The target is the curli assembly protein CsgC from Acidobacteriota, or possibly one domain of it.

Target sequence: MALALMLILSSGDLMAQRRINFRRGHSSATVSGKIGARGYQEYMLRGRAGQVMSIEITSGNGAVIVNAGTASGRSFSLDMTGGDHMLSIVNTGSRKTSYTLTVSIR

Starting minibinder sequence: SYRFIRFTKDGAKELTPKEAAEVAKALAKDPKARKELEEKYKKGNAPLAVLQLDPDDPSKPPKFIKPKPGKGGKLPEGAILVIPAN

Predicted complex (target, then binder):
Amino acid sequence: MALALMLILSSGDLMAQRRINFRRGHSSATVSGKIGARGYQEYMLRGRAGQVMSIEITSGNGAVIVNAGTASGRSFSLDMTGGDHMLSIVNTGSRKTSYTLTVSIR
Amino acid sequence: SYRFIRFTKDGAKELTPKEAAEVAKALAKDPKARKELEEKYKKGNAPLAVLQLDPDDPSKPPKFIKPKPGKGGKLPEGAILVIPAN
Repeated sequence: MALALMLILSSGDLMAQRRINFRRGHSSATVSGKIGARGYQEYMLRGRAGQVMSIEITSGNGAVIVNAGTASGRSFSLDMTGGDHMLSIVNTGSRKTSYTLTVSIR
Repeated sequence: SYRFIRFTKDGAKELTPKEAAEVAKALAKDPKARKELEEKYKKGNAPLAVLQLDPDDPSKPPKFIKPKPGKGGKLPEGAILVIPAN
């Protein structure tokens, strides 16, 4: 049991999620990448109750959206709760595209 | 409320109001599916909520499909993405 679990963990199956961290003294972070048609990618970030998160995403095809659970779109804000928040981006276009995701908190 | 976006080979198209009403009606009749959708969006966690209708019998309740393990990947053609309305 334990040896098989160690082999599974060594396969790197947990590397699909990405975490957004802010530099000390900064309240905004930007990540970029490429995403194929009908593709999705998830990002994690930690929030605190009382913070407001602003999300903006741009892309070459203009068709990459963010789903944050309580809101979605290309540009929106939401109130955070304490703990981890998942952002899912989805390419709703017909072709692979680049994107730039910007997350700001205040 | 929710928006419903159906994926095709040529991109995604938001469901018409009639189509969206039919999906919402089917979800309302399925307490397990309704609870699952609420839980996905309630916990400050936003995994994709993706539905598949039976192409041979659209009157059947839609079923959730899981995105591939590892939290990134590609949605199948014909899938319906359920996201919150802004």

All structures and binding outcomes described here were computed, and none was measured in an experiment.

## Step 1: Ala12Ser/Leu48Ile

The binder's Ala12 lay against target Thr92, sharing a backbone hydrogen bond with it, while Leu48 packed against target Tyr40, Ser88 and Val90. The paired mutation was predicted to strengthen binding and became the baseline, the best design so far.

Ser12 kept the old contacts and added a side-chain hydrogen bond to the Thr92 backbone. Ile48 retained only Tyr40, and binder Glu77 lost its salt bridge to target Arg38. The small, well-placed hydroxyl seemed the likelier source of the gain.

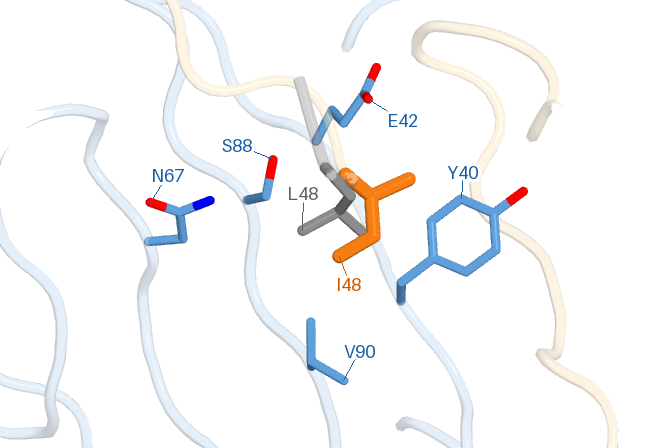
Leu48Ile near target Tyr40, Ser88 and Val90, with the old side chain in gray, the new one in orange and target residues in blue. Throughout, dashed lines are the polar contacts of just the one model drawn; the text counts only contacts that most of the models share.

## Step 2: Ile48Leu

This mutation reversed the change at binder Ile48, which rested on target Tyr40. Predicted binding was essentially unchanged, so isoleucine stayed. Leucine recovered the contacts with target Ser88 and Val90 to no evident benefit, which pointed to Ser12 as the useful part of step 1.

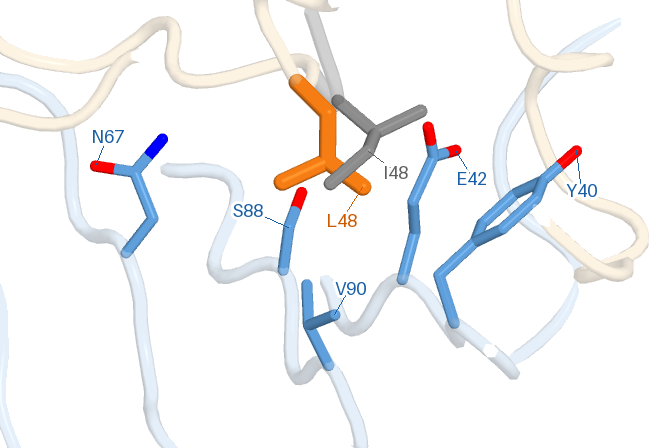
Ile48Leu beside target Tyr40, Ser88 and Val90.

## Step 3: Asp10Asn/Ala46Gln

Binder Asp10 only grazed target Ser94, whereas Ala46 nestled against target Asn67 and Ala68 and hydrogen-bonded through its backbone to Ser88. The modelled interface deteriorated, and the pair was dropped.

Asn10 behaved like the aspartate, but Gln46 merely brushed target Met86, and binder Pro84 left target Gly69. Giving up the alanine's contacts with nothing to replace them was a plausible cause.

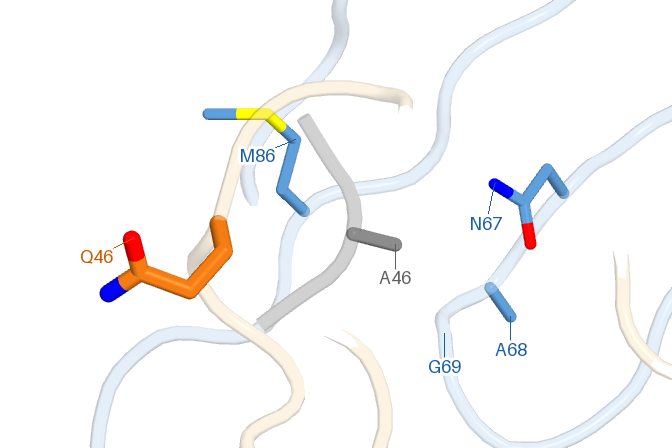
Ala46Gln with target Asn67, Ala68, Gly69 and Met86.

## Step 4: Phe7Glu/Lys74Phe

The binder's Phe7 covered target Arg38, Val90 and Thr92, and Lys74 lay against the like-charged Arg38. The predicted effect was strongly negative, and neither mutation was kept.

Glu7 held only Arg38, Phe74 moved onto target Gly36 and Gly39, and binder Ser12 lost its side-chain hydrogen bond. A carboxylate is a poor substitute for an aromatic ring over valine, so position 7 was the main suspect, although it was not tested alone.

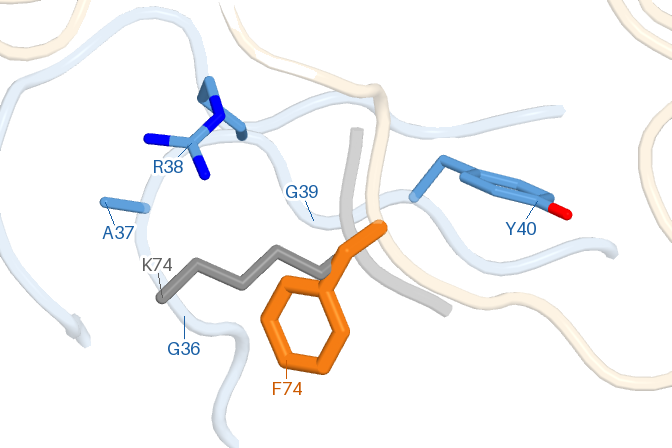
Lys74Phe alongside target Gly36 through Tyr40.

## Step 5: Ile5Met/Ala46Trp/Pro47Thr/Leu75Ile

In the binder, Ile5 skimmed target Ile65, and Ala46 contacted target Asn67, Ala68 and Ser88. Pro47 lightly touched target Glu42, Asn67, Met86 and Ser88, while Leu75 packed on Tyr40 and hydrogen-bonded through its backbone to Arg38. Predicted binding was stronger, making this the new baseline.

Thr47 hydrogen-bonded to target Glu42 and Ser88, bonded through its backbone to Asn67, and packed against Ala68, Met86, Leu87 and Ser88. It thus took over the patch vacated by position 46, where tryptophan made only glancing contacts. Met5 reached target Thr92, Ile75 kept the Arg38 bonds but released Tyr40, and the Glu77 salt bridge returned. Threonine offers a hydroxyl and a backbone NH that proline lacks, an attractive explanation, but the gain could be credited only to the whole set.

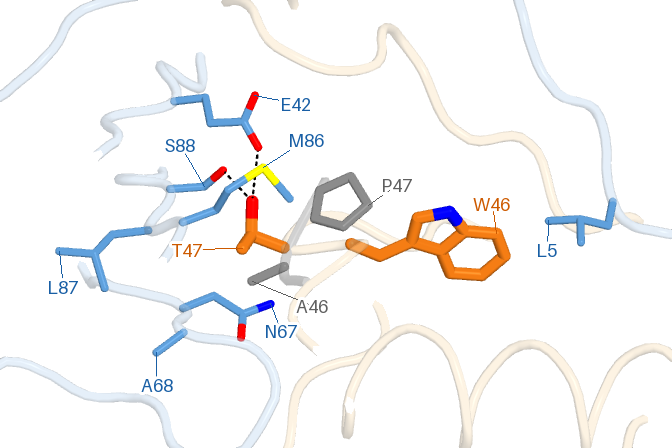
Pro47Thr and Ala46Trp among target Glu42, Asn67, Ala68, Met86, Leu87 and Ser88.

## Step 6: Gly44Lys

Gly44, in a binder loop, made slight contact with target Met86. Lysine here was predicted to weaken binding and was rejected. It found no stable partner, and although binder Thr47 gained packing on target Asn67, the contacts did not explain the loss. The loop may need a backbone shape that glycine adopts more easily.

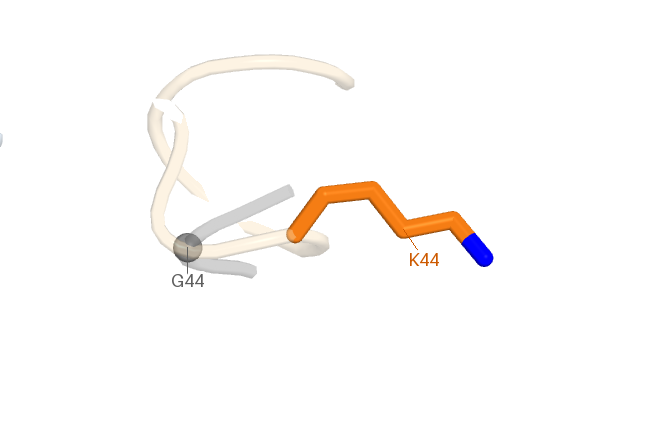
Gly44Lys, with the old binder superposed on the new pose and no target residue near enough to draw.

## Step 7: Pro61Glu

The binder's loop residue Pro61 had no lasting contact with the target. The predicted effect of glutamate was neutral, leaving the baseline in place. Glu61 likewise stayed off the interface, and new packing of binder Asn86 on target Ala71 made no apparent difference.

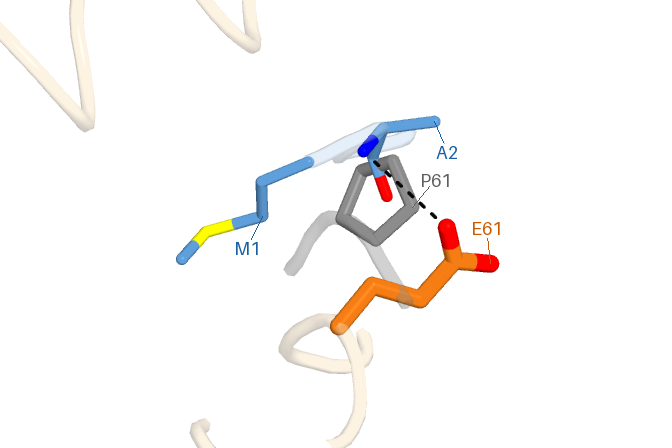
Pro61Glu near target Met1 and Ala2, with the old binder superposed on the new pose.

## Step 8: Lys29Ala

Lys29, in the binder's first helix, did not engage the target. The modelled interface was about as good with alanine, which was not adopted. Ala29 made no steady contact either, suggesting that the charge here mattered little.

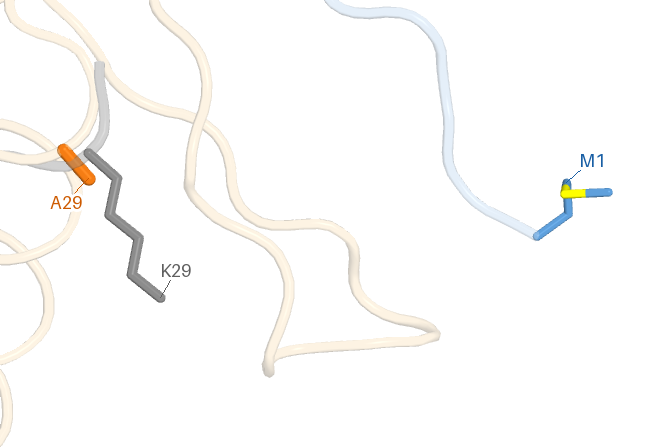
Lys29Ala with target Met1.

## Step 9: Tyr41His/Pro62Trp/Pro69Val/Lys71Asn

Binder Tyr41 hydrogen-bonded to target Asn67 and lay on Gly69. Pro62 was off the interface, Pro69 grazed target Glu42, and the Lys71 backbone hydrogen-bonded to that glutamate. Predicted binding was weaker, and the set was discarded.

The binder shifted on the target. Val69 gained contacts with target Asp13, Ala16 and Tyr40 through Glu42, while Trp62 and Asn71 had no steady partners. The shorter His41 lost the Asn67 bond, and binder Thr47 lost its hold on target Met86, Leu87 and Ser88. The new contacts apparently could not make up for those surrendered.

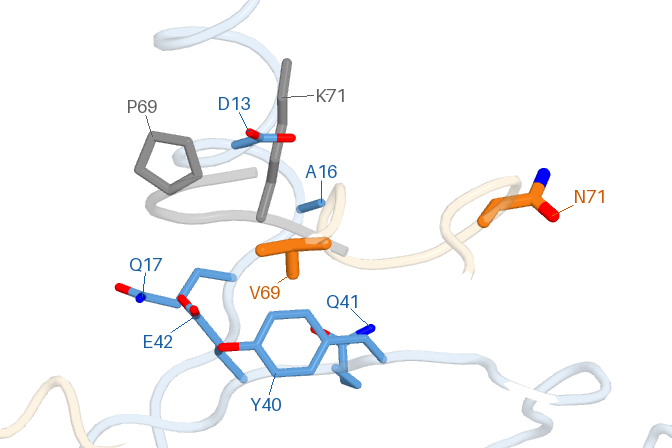
Pro69Val and Lys71Asn near target Asp13, Ala16, Tyr40 and Glu42, with the old binder superposed on the new pose.

## Step 10: Thr47His/Pro69Lys

The binder's Thr47 linked target Glu42, Asn67 and Ser88 by hydrogen bonds, and Pro69 just reached Glu42. This pair had a negative predicted effect and was set aside.

Both new side chains settled on target Met86, and the hydrogen bonds at position 47 vanished. An imidazole ring was probably too large to take the hydroxyl's place, though Lys69 may have contributed.

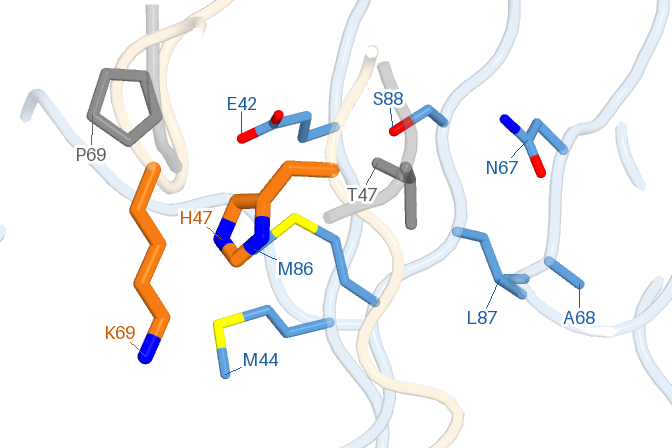
Thr47His and Pro69Lys near target Glu42, Asn67, Met86 and Ser88.

## Step 11: Pro67Val/Lys74Asn

Binder Pro67 had no steady target contact in this baseline, and Lys74 sat near the positive charge of target Arg38. The modelled interface deteriorated, so both original residues remained.

Val67 packed on target Tyr40 and Asn74 hydrogen-bonded to the backbone of target Ala37, while binder Thr47 lost packing on target Ser88. These mostly favorable changes left the result unexplained. Removing proline may have loosened the loop.

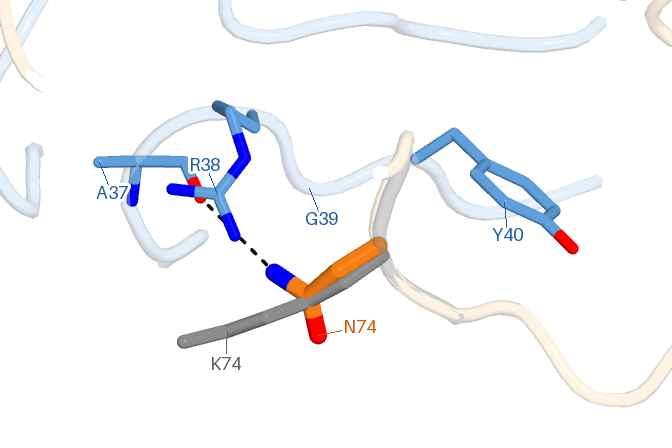
Lys74Asn beside target Ala37 through Tyr40.

## Step 12: Lys74Leu

Here binder Lys74, the neighbor of target Arg38, was changed alone. Predicted binding held level, and the baseline stood. Leu74 only brushed target Ala37 through Tyr40. Since removing the charge brought no gain, the repulsion was probably minor. Tolerance of leucine also cast more suspicion on the accompanying mutations in steps 4 and 11, without proving them responsible.

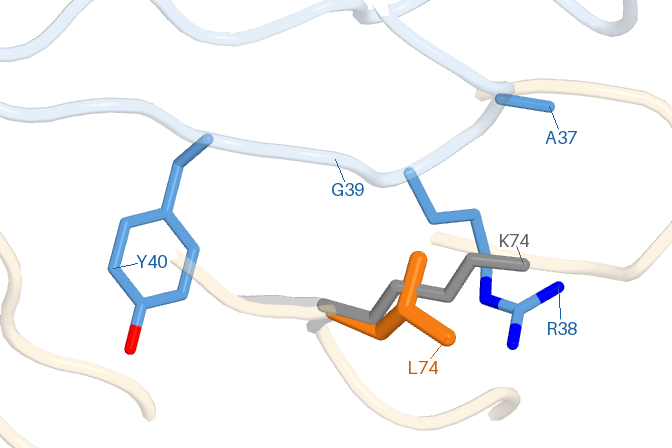
Lys74Leu beside target Ala37 through Tyr40.

## Step 13: Phe64Leu

Phe64 lay in a binder strand without any persistent target contact. The modelled interface improved with leucine, which was carried forward. Leu64 also stayed off the target, but binder Leu81 regained packing on target Val90 that it had lost in step 5. The effect was presumably indirect, perhaps through repacking within the binder.

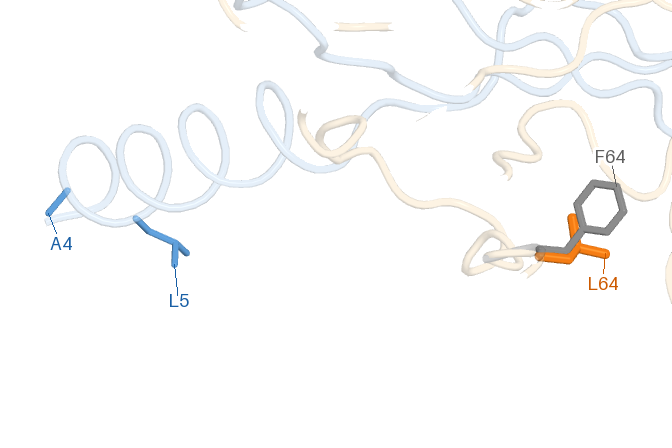
Phe64Leu with target Ala4 and Leu5.

## Step 14: Tyr41Asn/Gly73Tyr/Ile75Gln/Pro84Met

Binder Tyr41 contacted target Asn67 and Gly69, while Gly73 and Ile75 paired their backbones with target Tyr40 and Arg38. Pro84 lay along the target loop from Gly69 to Ser72. Together the mutations were predicted to weaken binding severely, and they were rejected.

No reliable placement of the binder emerged, so new contacts could not be assigned. Disturbing several anchors at once was the likely cause.

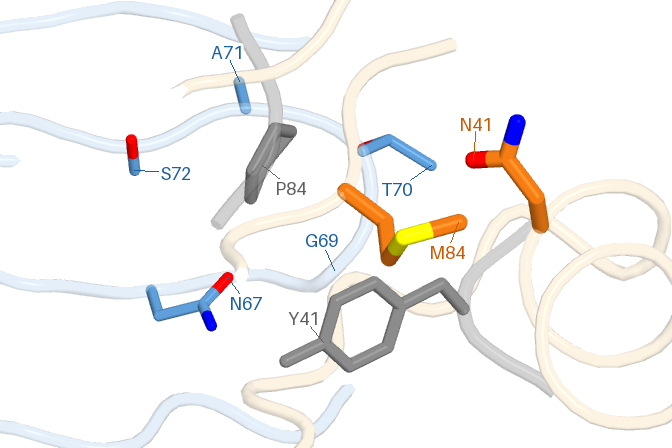
Pro84Met and Tyr41Asn near target Asn67 and Gly69 through Ser72, with the variant superposed on the earlier design's pose.

## Step 15: Gly44Lys

Binder Gly44, still grazing target Met86, was mutated again, now with Leu64 present. Predicted binding was much weaker, and glycine was retained. Lys44 made only fleeting contacts with target Asp79, Thr81, His85 and Met86, and binder Thr47 slipped off target Leu87. Losses in both backgrounds supported the idea that this loop needs glycine's flexibility or small size.

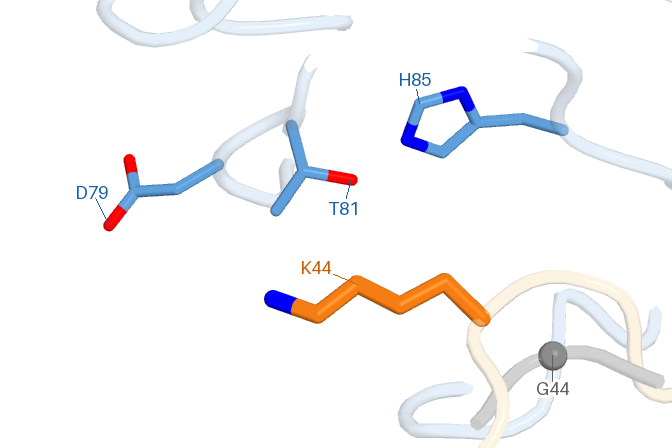
Gly44Lys near target Asp79, Thr81 and His85.

## Step 16: Phe7Pro/Gly11Thr/Pro76Leu/Asn86His

The binder's Phe7 rested on target Arg38, Val90 and Thr92. The other contacts were slight: Gly11 with target Thr92 through Ser94, Pro76 with Arg38, and Asn86 with Ala71 and Ser72. The modelled interface deteriorated sharply, and the baseline was kept.

The variant could not be positioned on the target with confidence. Proline removed the aromatic ring and may have disrupted the binder's first strand, but its share of the damage could not be separated.

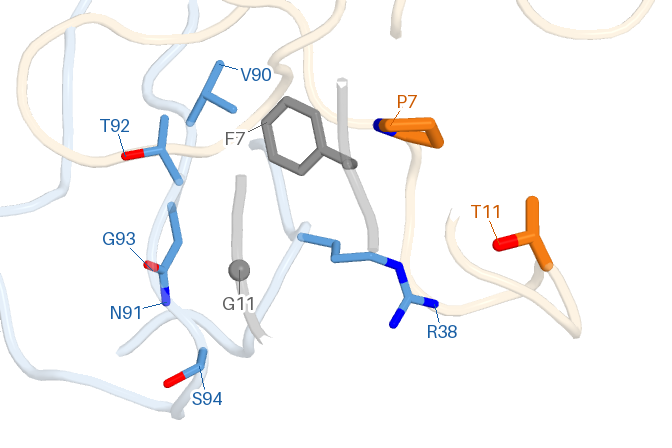
Phe7Pro and Gly11Thr near target Arg38 and Val90 through Ser94, with the variant superposed on the earlier design's pose.

## Step 17: Pro67Leu/Ile75Phe

Binder Pro67 lacked a stable target contact, and the Ile75 backbone hydrogen-bonded to target Arg38. The predicted effect was large and negative, so the pair was not kept.

Leu67 reached target Tyr40, and Phe75 preserved the backbone bonds while packing on target Arg38, Tyr40 and Val90. Elsewhere, binder Phe7 lost target Thr92, Tyr41 lost its bond to Asn67, and Thr47 lost its bond to Glu42. The added bulk may have wedged those contacts apart.

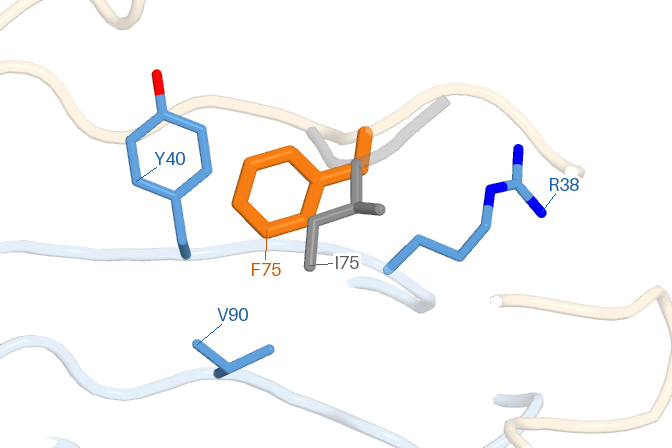
Ile75Phe against target Arg38, Tyr40 and Val90.

## The resulting design

The best design came from step 13 and carried Ile5Met/Ala12Ser/Ala46Trp/Pro47Thr/Leu48Ile/Phe64Leu/Leu75Ile. Its interface was modelled with confidence, and its predicted binding was far stronger than that of the starting design.

Final sequence: SYRFMRFTKDGSKELTPKEAAEVAKALAKDPKARKELEEKYKKGNWTIAVLQLDPDDPSKPPKLIKPKPGKGGKIPEGAILVIPAN

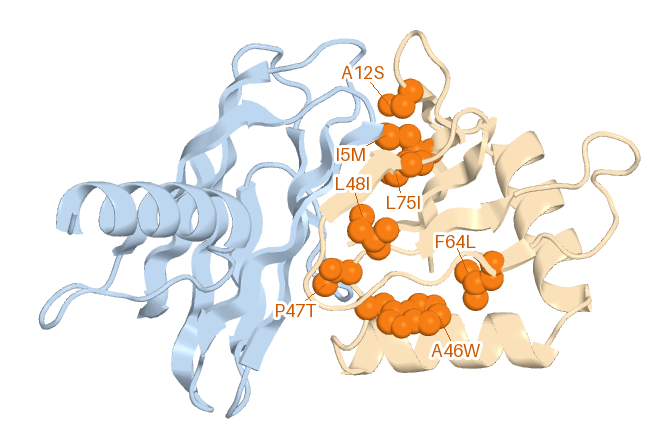
The final complex, with the target in pale blue, the binder in pale orange and side chains that differ from the start as orange spheres.

## What the predictions favor

The predictions favored a binder that paired its backbone with the target at Arg38 and Tyr40, through Ile75 and Gly73, and at Thr92, through Ser12. Around target Val90 and Thr92 they favored nonpolar cover from the aromatic Phe7, supported by Met5 and Leu81. Either isoleucine or leucine served at binder position 48, against target Tyr40.

Hydroxyl groups appeared to suit the polar sites: binder Ser12 at the Thr92 backbone, Thr47 between target Glu42 and Ser88, and the longer Tyr41 at target Asn67. Binder Pro84 lined the target's Gly69 to Ser72 loop, and Glu77 complemented target Arg38, although step 1 gained without that salt bridge. Away from the interface, leucine was preferred to phenylalanine at binder position 64.

The clearest thing to avoid was lysine in place of binder Gly44. Replacing Phe7, Tyr41, Thr47 or Pro67, or enlarging Ile75, also accompanied weaker predicted binding, though always alongside other mutations. Extra contacts were of little value when they came at the expense of the established hydrogen bonds.